# Side-chain changes in a minibinder for uroporphyrinogen-III synthase

The target is uroporphyrinogen-III synthase from Burkholderiales, an enzyme of tetrapyrrole biosynthesis.

Target sequence: MPRPVVITRPAAQAGELASLVAALGREAVLFPLLEIHPLPDPAPLQAALAALERYALVAFVSPNAIDAAFAARPMWPAGMTLAVVGEGSRMALARHGVTDGNATILRPLDSRRSDSEGLLAALDKSLLPGKEVLIIRGENGRELLADALRAAGARVTTVAAYRRSAPVPEAGQFAQLVRLIESSCDWIVTSSEAMRNLVEIVGQAGGEGAVAKMQQQHLLLPHARIAESARLMGFMNITETGSGDEGLLAALQSRP

Starting binder, 64 residues: DDDDAGYNLTDAERRALPRLVRRFMRLQRSDSAAARRGRREVRAAARRLLPGLPPSLFRWLFED

The target's site includes a polar region around Ser116, Arg142 and Arg164, and a helical surface bearing Leu120, Leu144, Ala148, Ala151 and Ala152. The binder's N-terminal loop meets the former, and its first and third helices meet the latter. All structures here are computed, so every effect on binding is a prediction, not a measurement.

Each trial mutates the parent, the best design so far.

## Trial 1: D4G

Q: What happens when Asp4, in the binder's N-terminal loop, becomes glycine?

A: Predicted binding is essentially unchanged, and the parent stays. Both residues only graze the target's Arg142 and Ser192, so there is probably little to lose.

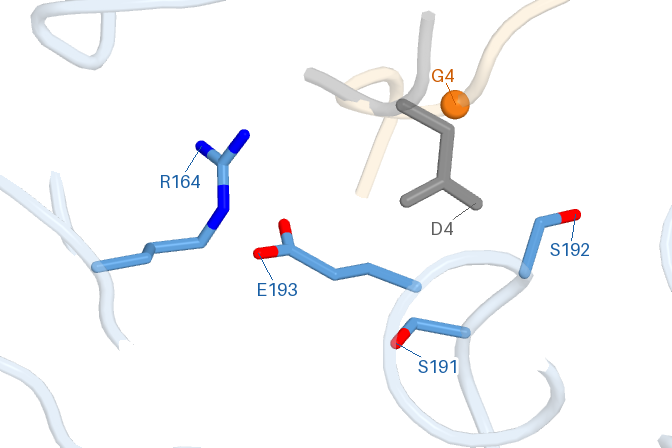
D4G near target Arg164, Ser192 and Glu193, with the old side chain gray, the new residue orange and target residues blue. In every panel, a dashed line is a polar contact in that particular model; the text counts only contacts that most of the models share.

## Trial 2: L57V

Q: How does valine compare with Leu57 in the binder's third helix?

A: The predicted effect is strongly positive, and L57V is carried forward. Leucine rests against target Leu144 and Ala148, whereas valine meets Glu117, Leu120 and Leu144. Binder Asp4 also gains a hydrogen bond to the target's Glu193 backbone, although binder Tyr7 loses its bond to target Asp147. The shorter side chain may let the whole binder settle differently.

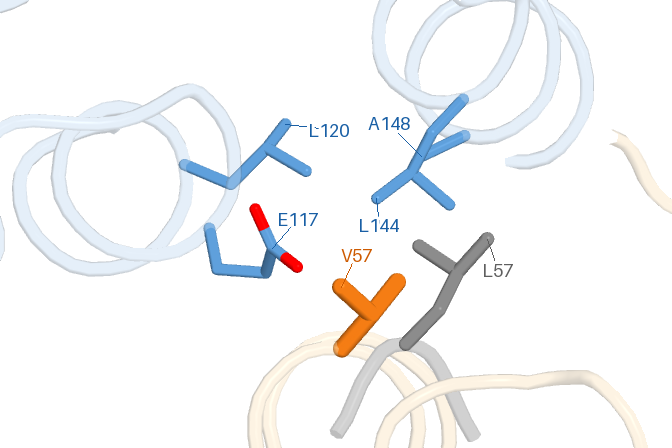
L57V among target Glu117, Leu120, Leu144 and Ala148.

## Trial 3: L61F

Q: What does phenylalanine do in place of Leu61, in the binder's third helix?

A: It is predicted to weaken binding and is dropped. Leucine's backbone hydrogen bond to target Lys125 gives way to ring contacts with Ala148, Ala151 and Ala152. Binder Trp60 loses touch with target Ala148 and Ala152, suggesting that the rings compete for one surface.

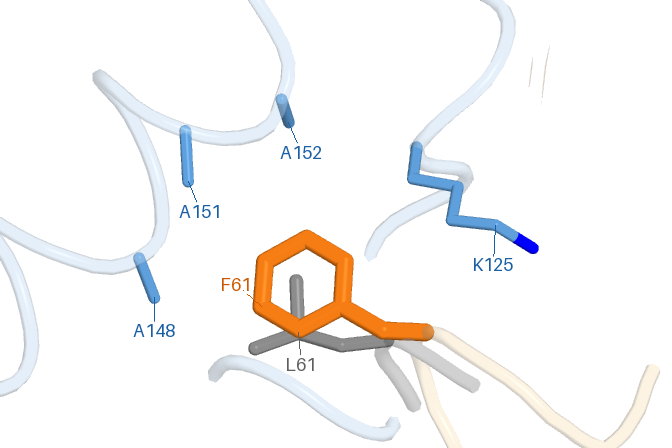
L61F beside target Lys125, Ala148, Ala151 and Ala152.

## Trial 4: P18R

Q: What follows when Pro18, in the binder's first helix, becomes arginine?

A: Predicted binding falls sharply, so proline stays. Proline brushes target Ala151, while arginine finds no lasting partner, and binder Asp4 loses its bond to target Glu193. These small changes do not readily explain so large a penalty.

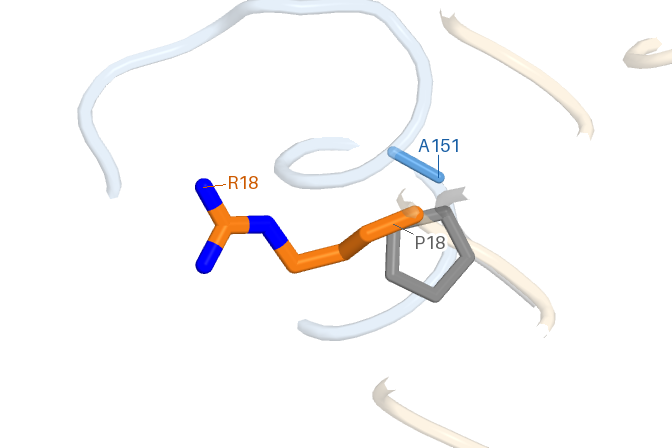
P18R near target Ala151.

## Trial 5: Y7W

Q: How does the binder fare with tryptophan replacing Tyr7 in its N-terminal loop?

A: The mutation has a strongly negative predicted effect and is discarded. Either ring only skims target Arg142, but binder Asp4 loses its bond to target Glu193, and binder Pro54 leaves target Glu117. The bulkier ring may act indirectly by shifting the loop.

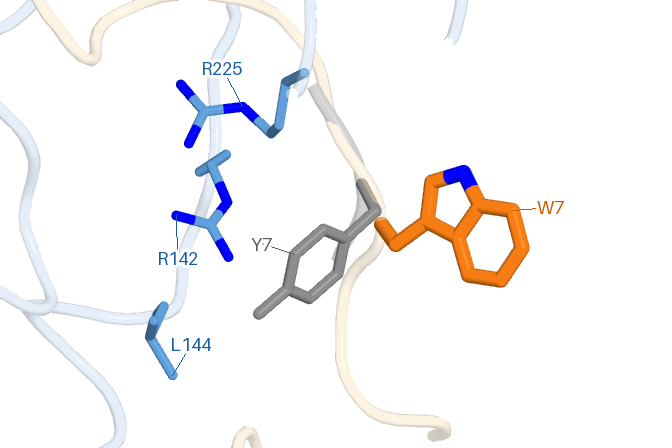
Y7W with target Arg142, Leu144 and Arg225.

## Trial 6: D3Y

Q: What if the binder's loop residue Asp3 becomes tyrosine?

A: Binding is predicted to weaken, and the parent stands. Aspartate forms a salt bridge with target Arg164 and hydrogen bonds with target Asn64 and Tyr162. Tyrosine instead lies against His223 and Ile226 of the target, apparently a poor exchange for that polar network.

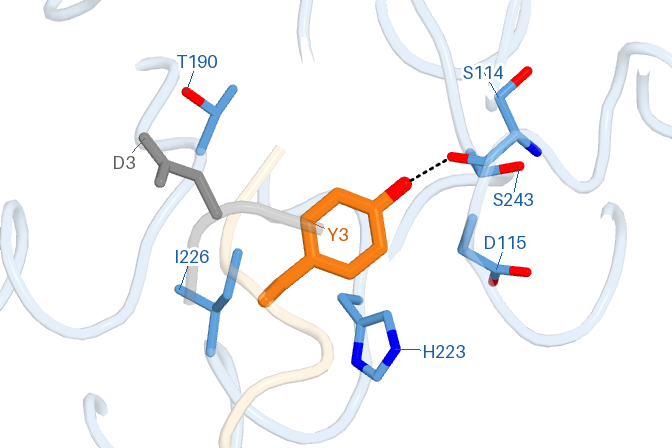
D3Y near target His223 and Ile226, with the old binder overlaid on the new pose.

## Trial 7: V57W

Q: What comes of exchanging the binder's helical Val57 for tryptophan?

A: The predicted effect is negative, so valine remains. Tryptophan keeps valine's target partners and adds Ser116, Leu145 and Ala148. However, binder Asp3 loses its salt bridge to target Arg164 and its hydrogen bond to Tyr162. Extra bulk here may strain the fit elsewhere.

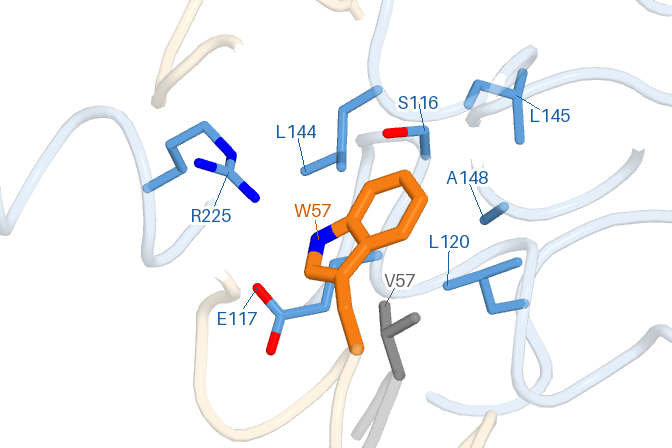
V57W among target Ser116, Glu117, Leu120, Leu144, Leu145 and Ala148.

## Trial 8: L17S

Q: How does serine perform in place of Leu17, in the binder's first helix?

A: It is predicted to weaken binding greatly and is not kept. Leucine sits against target Asp147 and Ala151. The variant cannot be placed reliably, so its contacts are unknown, but small, polar serine plausibly removes needed hydrophobic support.

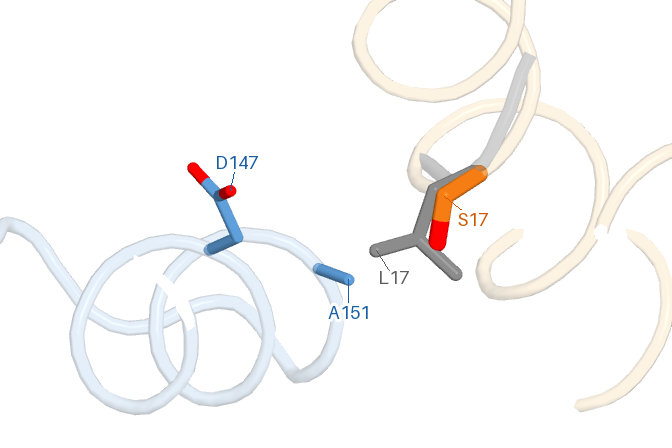
L17S near target Asp147 and Ala151, with the variant overlaid on the parent's pose.

## Trial 9: N8D

Q: What happens when Asn8, in the binder's N-terminal loop, becomes aspartate?

A: The mutation is predicted to strengthen binding and joins L57V in the parent. Asparagine touches target Glu143 and hydrogen-bonds to its backbone. Aspartate instead forms a salt bridge with target Arg142 and contacts Leu144, which seemingly outweighs repulsion from the target's nearby Glu117.

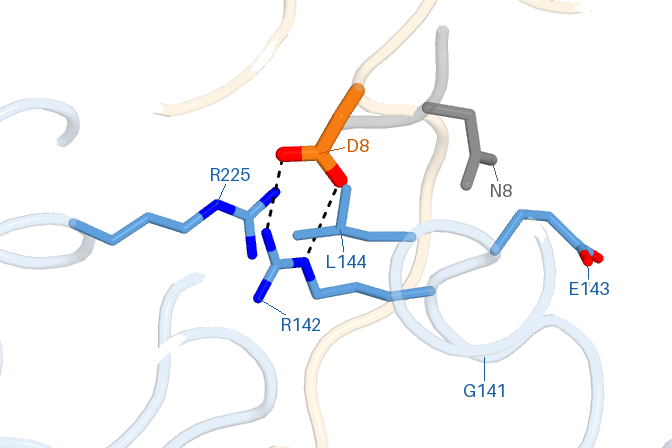
N8D beside target Arg142, Glu143 and Leu144.

## Trial 10: D4G

Q: With L57V and N8D present, what does glycine do at the binder's loop position 4?

A: The predicted effect is about neutral, and Asp4 stays. In this parent, aspartate bonds with target Ser192, Arg225 and the Arg142 backbone, while glycine merely grazes Arg142. New hydrogen bonds from binder Asp3 to target Ser116 may compensate.

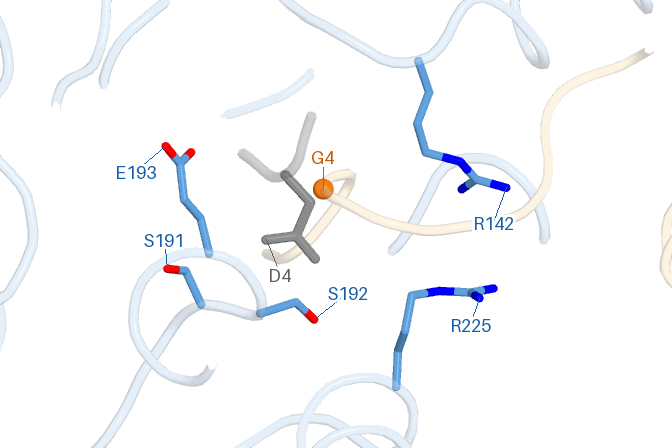
D4G with target Arg142, Ser192 and Arg225.

## Trial 11: G6W

Q: What results from replacing Gly6 in the binder's loop with tryptophan?

A: A large loss of binding is predicted, so glycine is retained. Its backbone hydrogen bond with target Glu143 disappears, and tryptophan hardly reaches target Arg225. Binder Asp2 also loses its salt bridge to target Arg142. Glycine probably permits a loop shape that tryptophan cannot adopt.

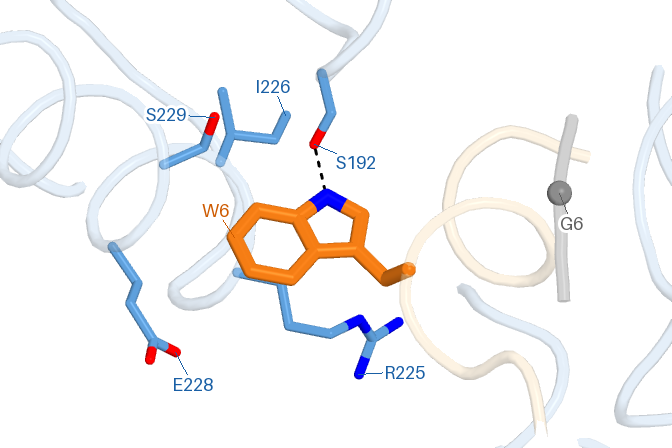
G6W near target Ser192 and Arg225, with the old binder overlaid on the new pose.

## Trial 12: D4W

Q: How does tryptophan compare with Asp4 in the same binder loop?

A: Its predicted effect is negative, leaving the parent unchanged. It trades aspartate's polar bonds for contacts with target Pro10, Gln13, Leu34, Ile36 and Arg164, and binder Asp1, Asp2 and Asp3 each lose an interaction. Since glycine is tolerated, bulk is a likelier cause than lost charge.

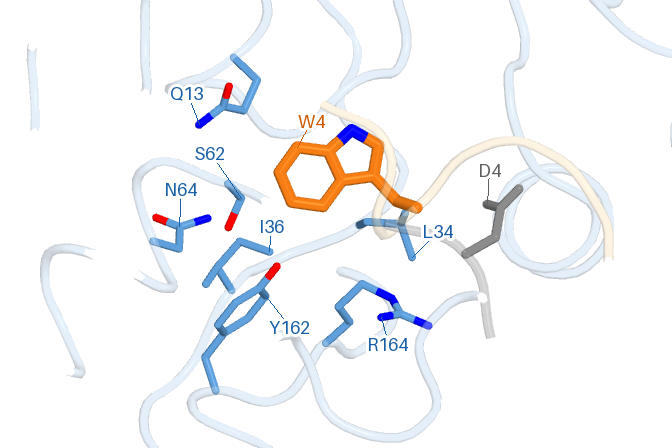
D4W among target Gln13, Leu34, Ile36 and Arg164.

## Trial 13: D2W

Q: What if tryptophan replaces Asp2, near the binder's N-terminus?

A: Weaker binding is predicted, and the mutation is set aside. Aspartate bonds with target Ser116, Arg142 and the Val61 backbone, whereas tryptophan lies against target Val85, Ser114 and His223. Binder Asp3 takes over target Ser116 but gives up hydrogen bonds to Tyr162 and Arg164, suggesting that one aspartate cannot serve both sites.

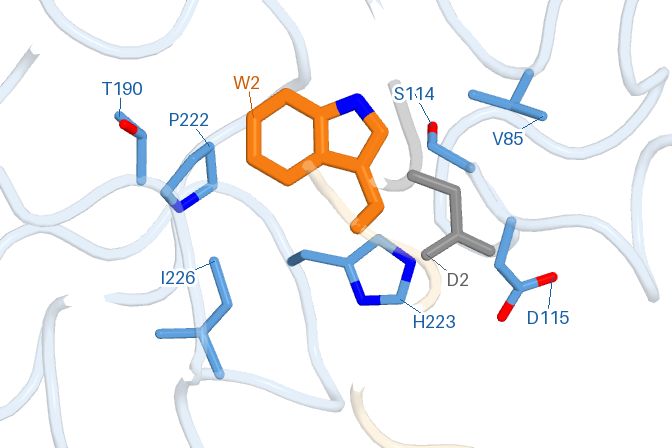
D2W near target Val85, Ser114 and His223.

## Trial 14: L61F

Q: With N8D present, how does phenylalanine fare at the binder's helical position 61?

A: The predicted effect is again negative, so leucine stays. Leucine lightly touches target Lys125, Ala148 and Ala152, while phenylalanine covers Ala148, Ala151 and Ala152. Distant binder Asp4 loses hydrogen bonds to target Arg142 and Ser192, so accommodating the ring may displace other contacts.

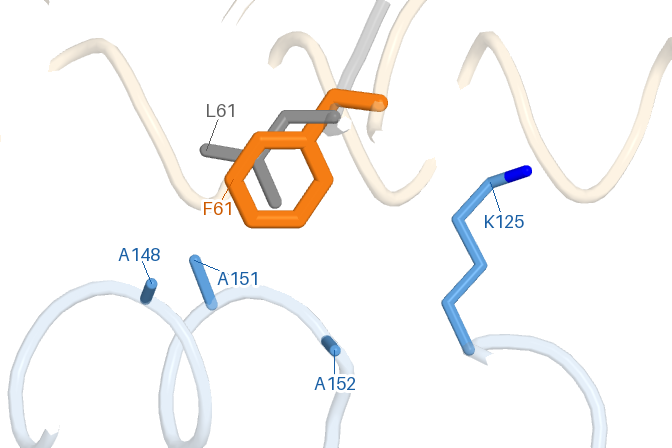
L61F with target Lys125, Ala148, Ala151 and Ala152.

## Trial 15: V57G

Q: What follows when Val57, in the binder's third helix, becomes glycine?

A: Binding is predicted to weaken severely, and valine is kept. Valine nestles against target Glu117, Leu120 and Leu144, but the variant yields no trustworthy arrangement. Glycine probably removes that packing and may also loosen the helix.

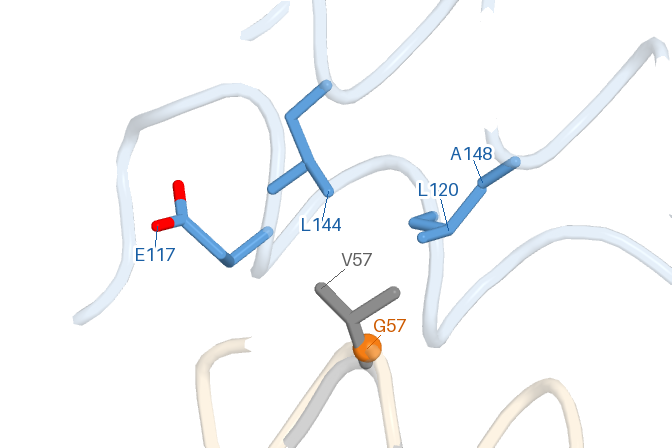
V57G with target Glu117, Leu120, Leu144 and Ala148.

## Trial 16: D8T

Q: How does threonine compare with Asp8 in the binder's loop?

A: With a strongly negative predicted effect, it is rejected. Aspartate's salt bridge to target Arg142 and contact with Leu144 vanish, and threonine has no stable partner. Binder Asp4 also loses its salt bridge to target Arg225. Both lost charge and threonine's branched shape may matter.

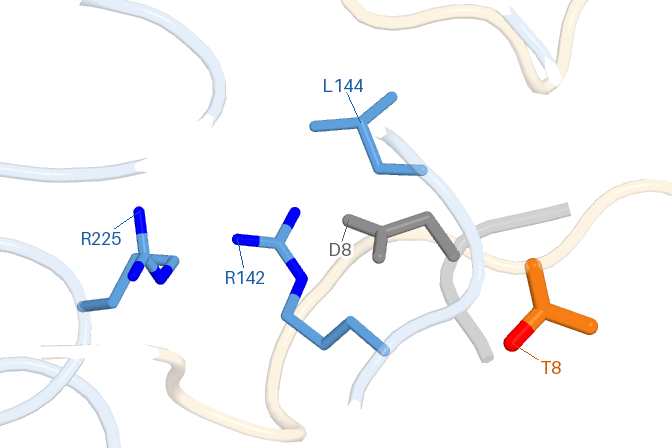
D8T beside target Arg142, Leu144 and Arg225.

## The resulting design

The best design carries L57V and N8D. It is predicted to bind far better than the starting binder, with a confidently modeled interface.

Final sequence: DDDDAGYDLTDAERRALPRLVRRFMRLQRSDSAAARRGRREVRAAARRLLPGLPPSVFRWLFED

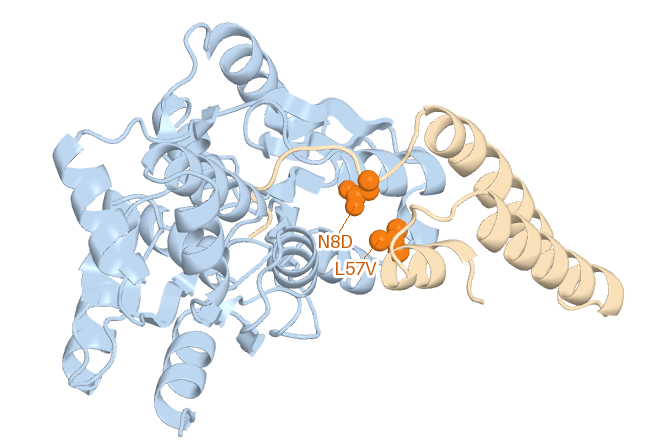
The final complex, with the target pale blue, the binder pale orange and side chains that differ from the start as orange spheres.

## What this target wants from a binder

In the polar region, the predictions favor an acidic binder loop: Asp2 and Asp8 pair with target Arg142, and Asp3 with target Arg164. Binder position 6 favors glycine, position 4 accepts aspartate or glycine, and position 7 prefers tyrosine to tryptophan.

On the helical surface, they favor hydrophobic side chains of matched size. At binder position 57, facing target Leu120 and Leu144, valine outperforms leucine, tryptophan and glycine. Leucine is preferred over the alternatives tried at binder positions 17 and 61, as is proline at 18. Binder Trp60 makes broad contact and hydrogen-bonds to the target backbone at Leu120 and Leu123, though no trial tests it.

The predictions argue against large aromatics at binder positions 2, 3, 4, 6, 57 and 61, serine at 17, arginine at 18 and threonine at 8. A larger side chain often gains local contacts here while costing the binder others elsewhere.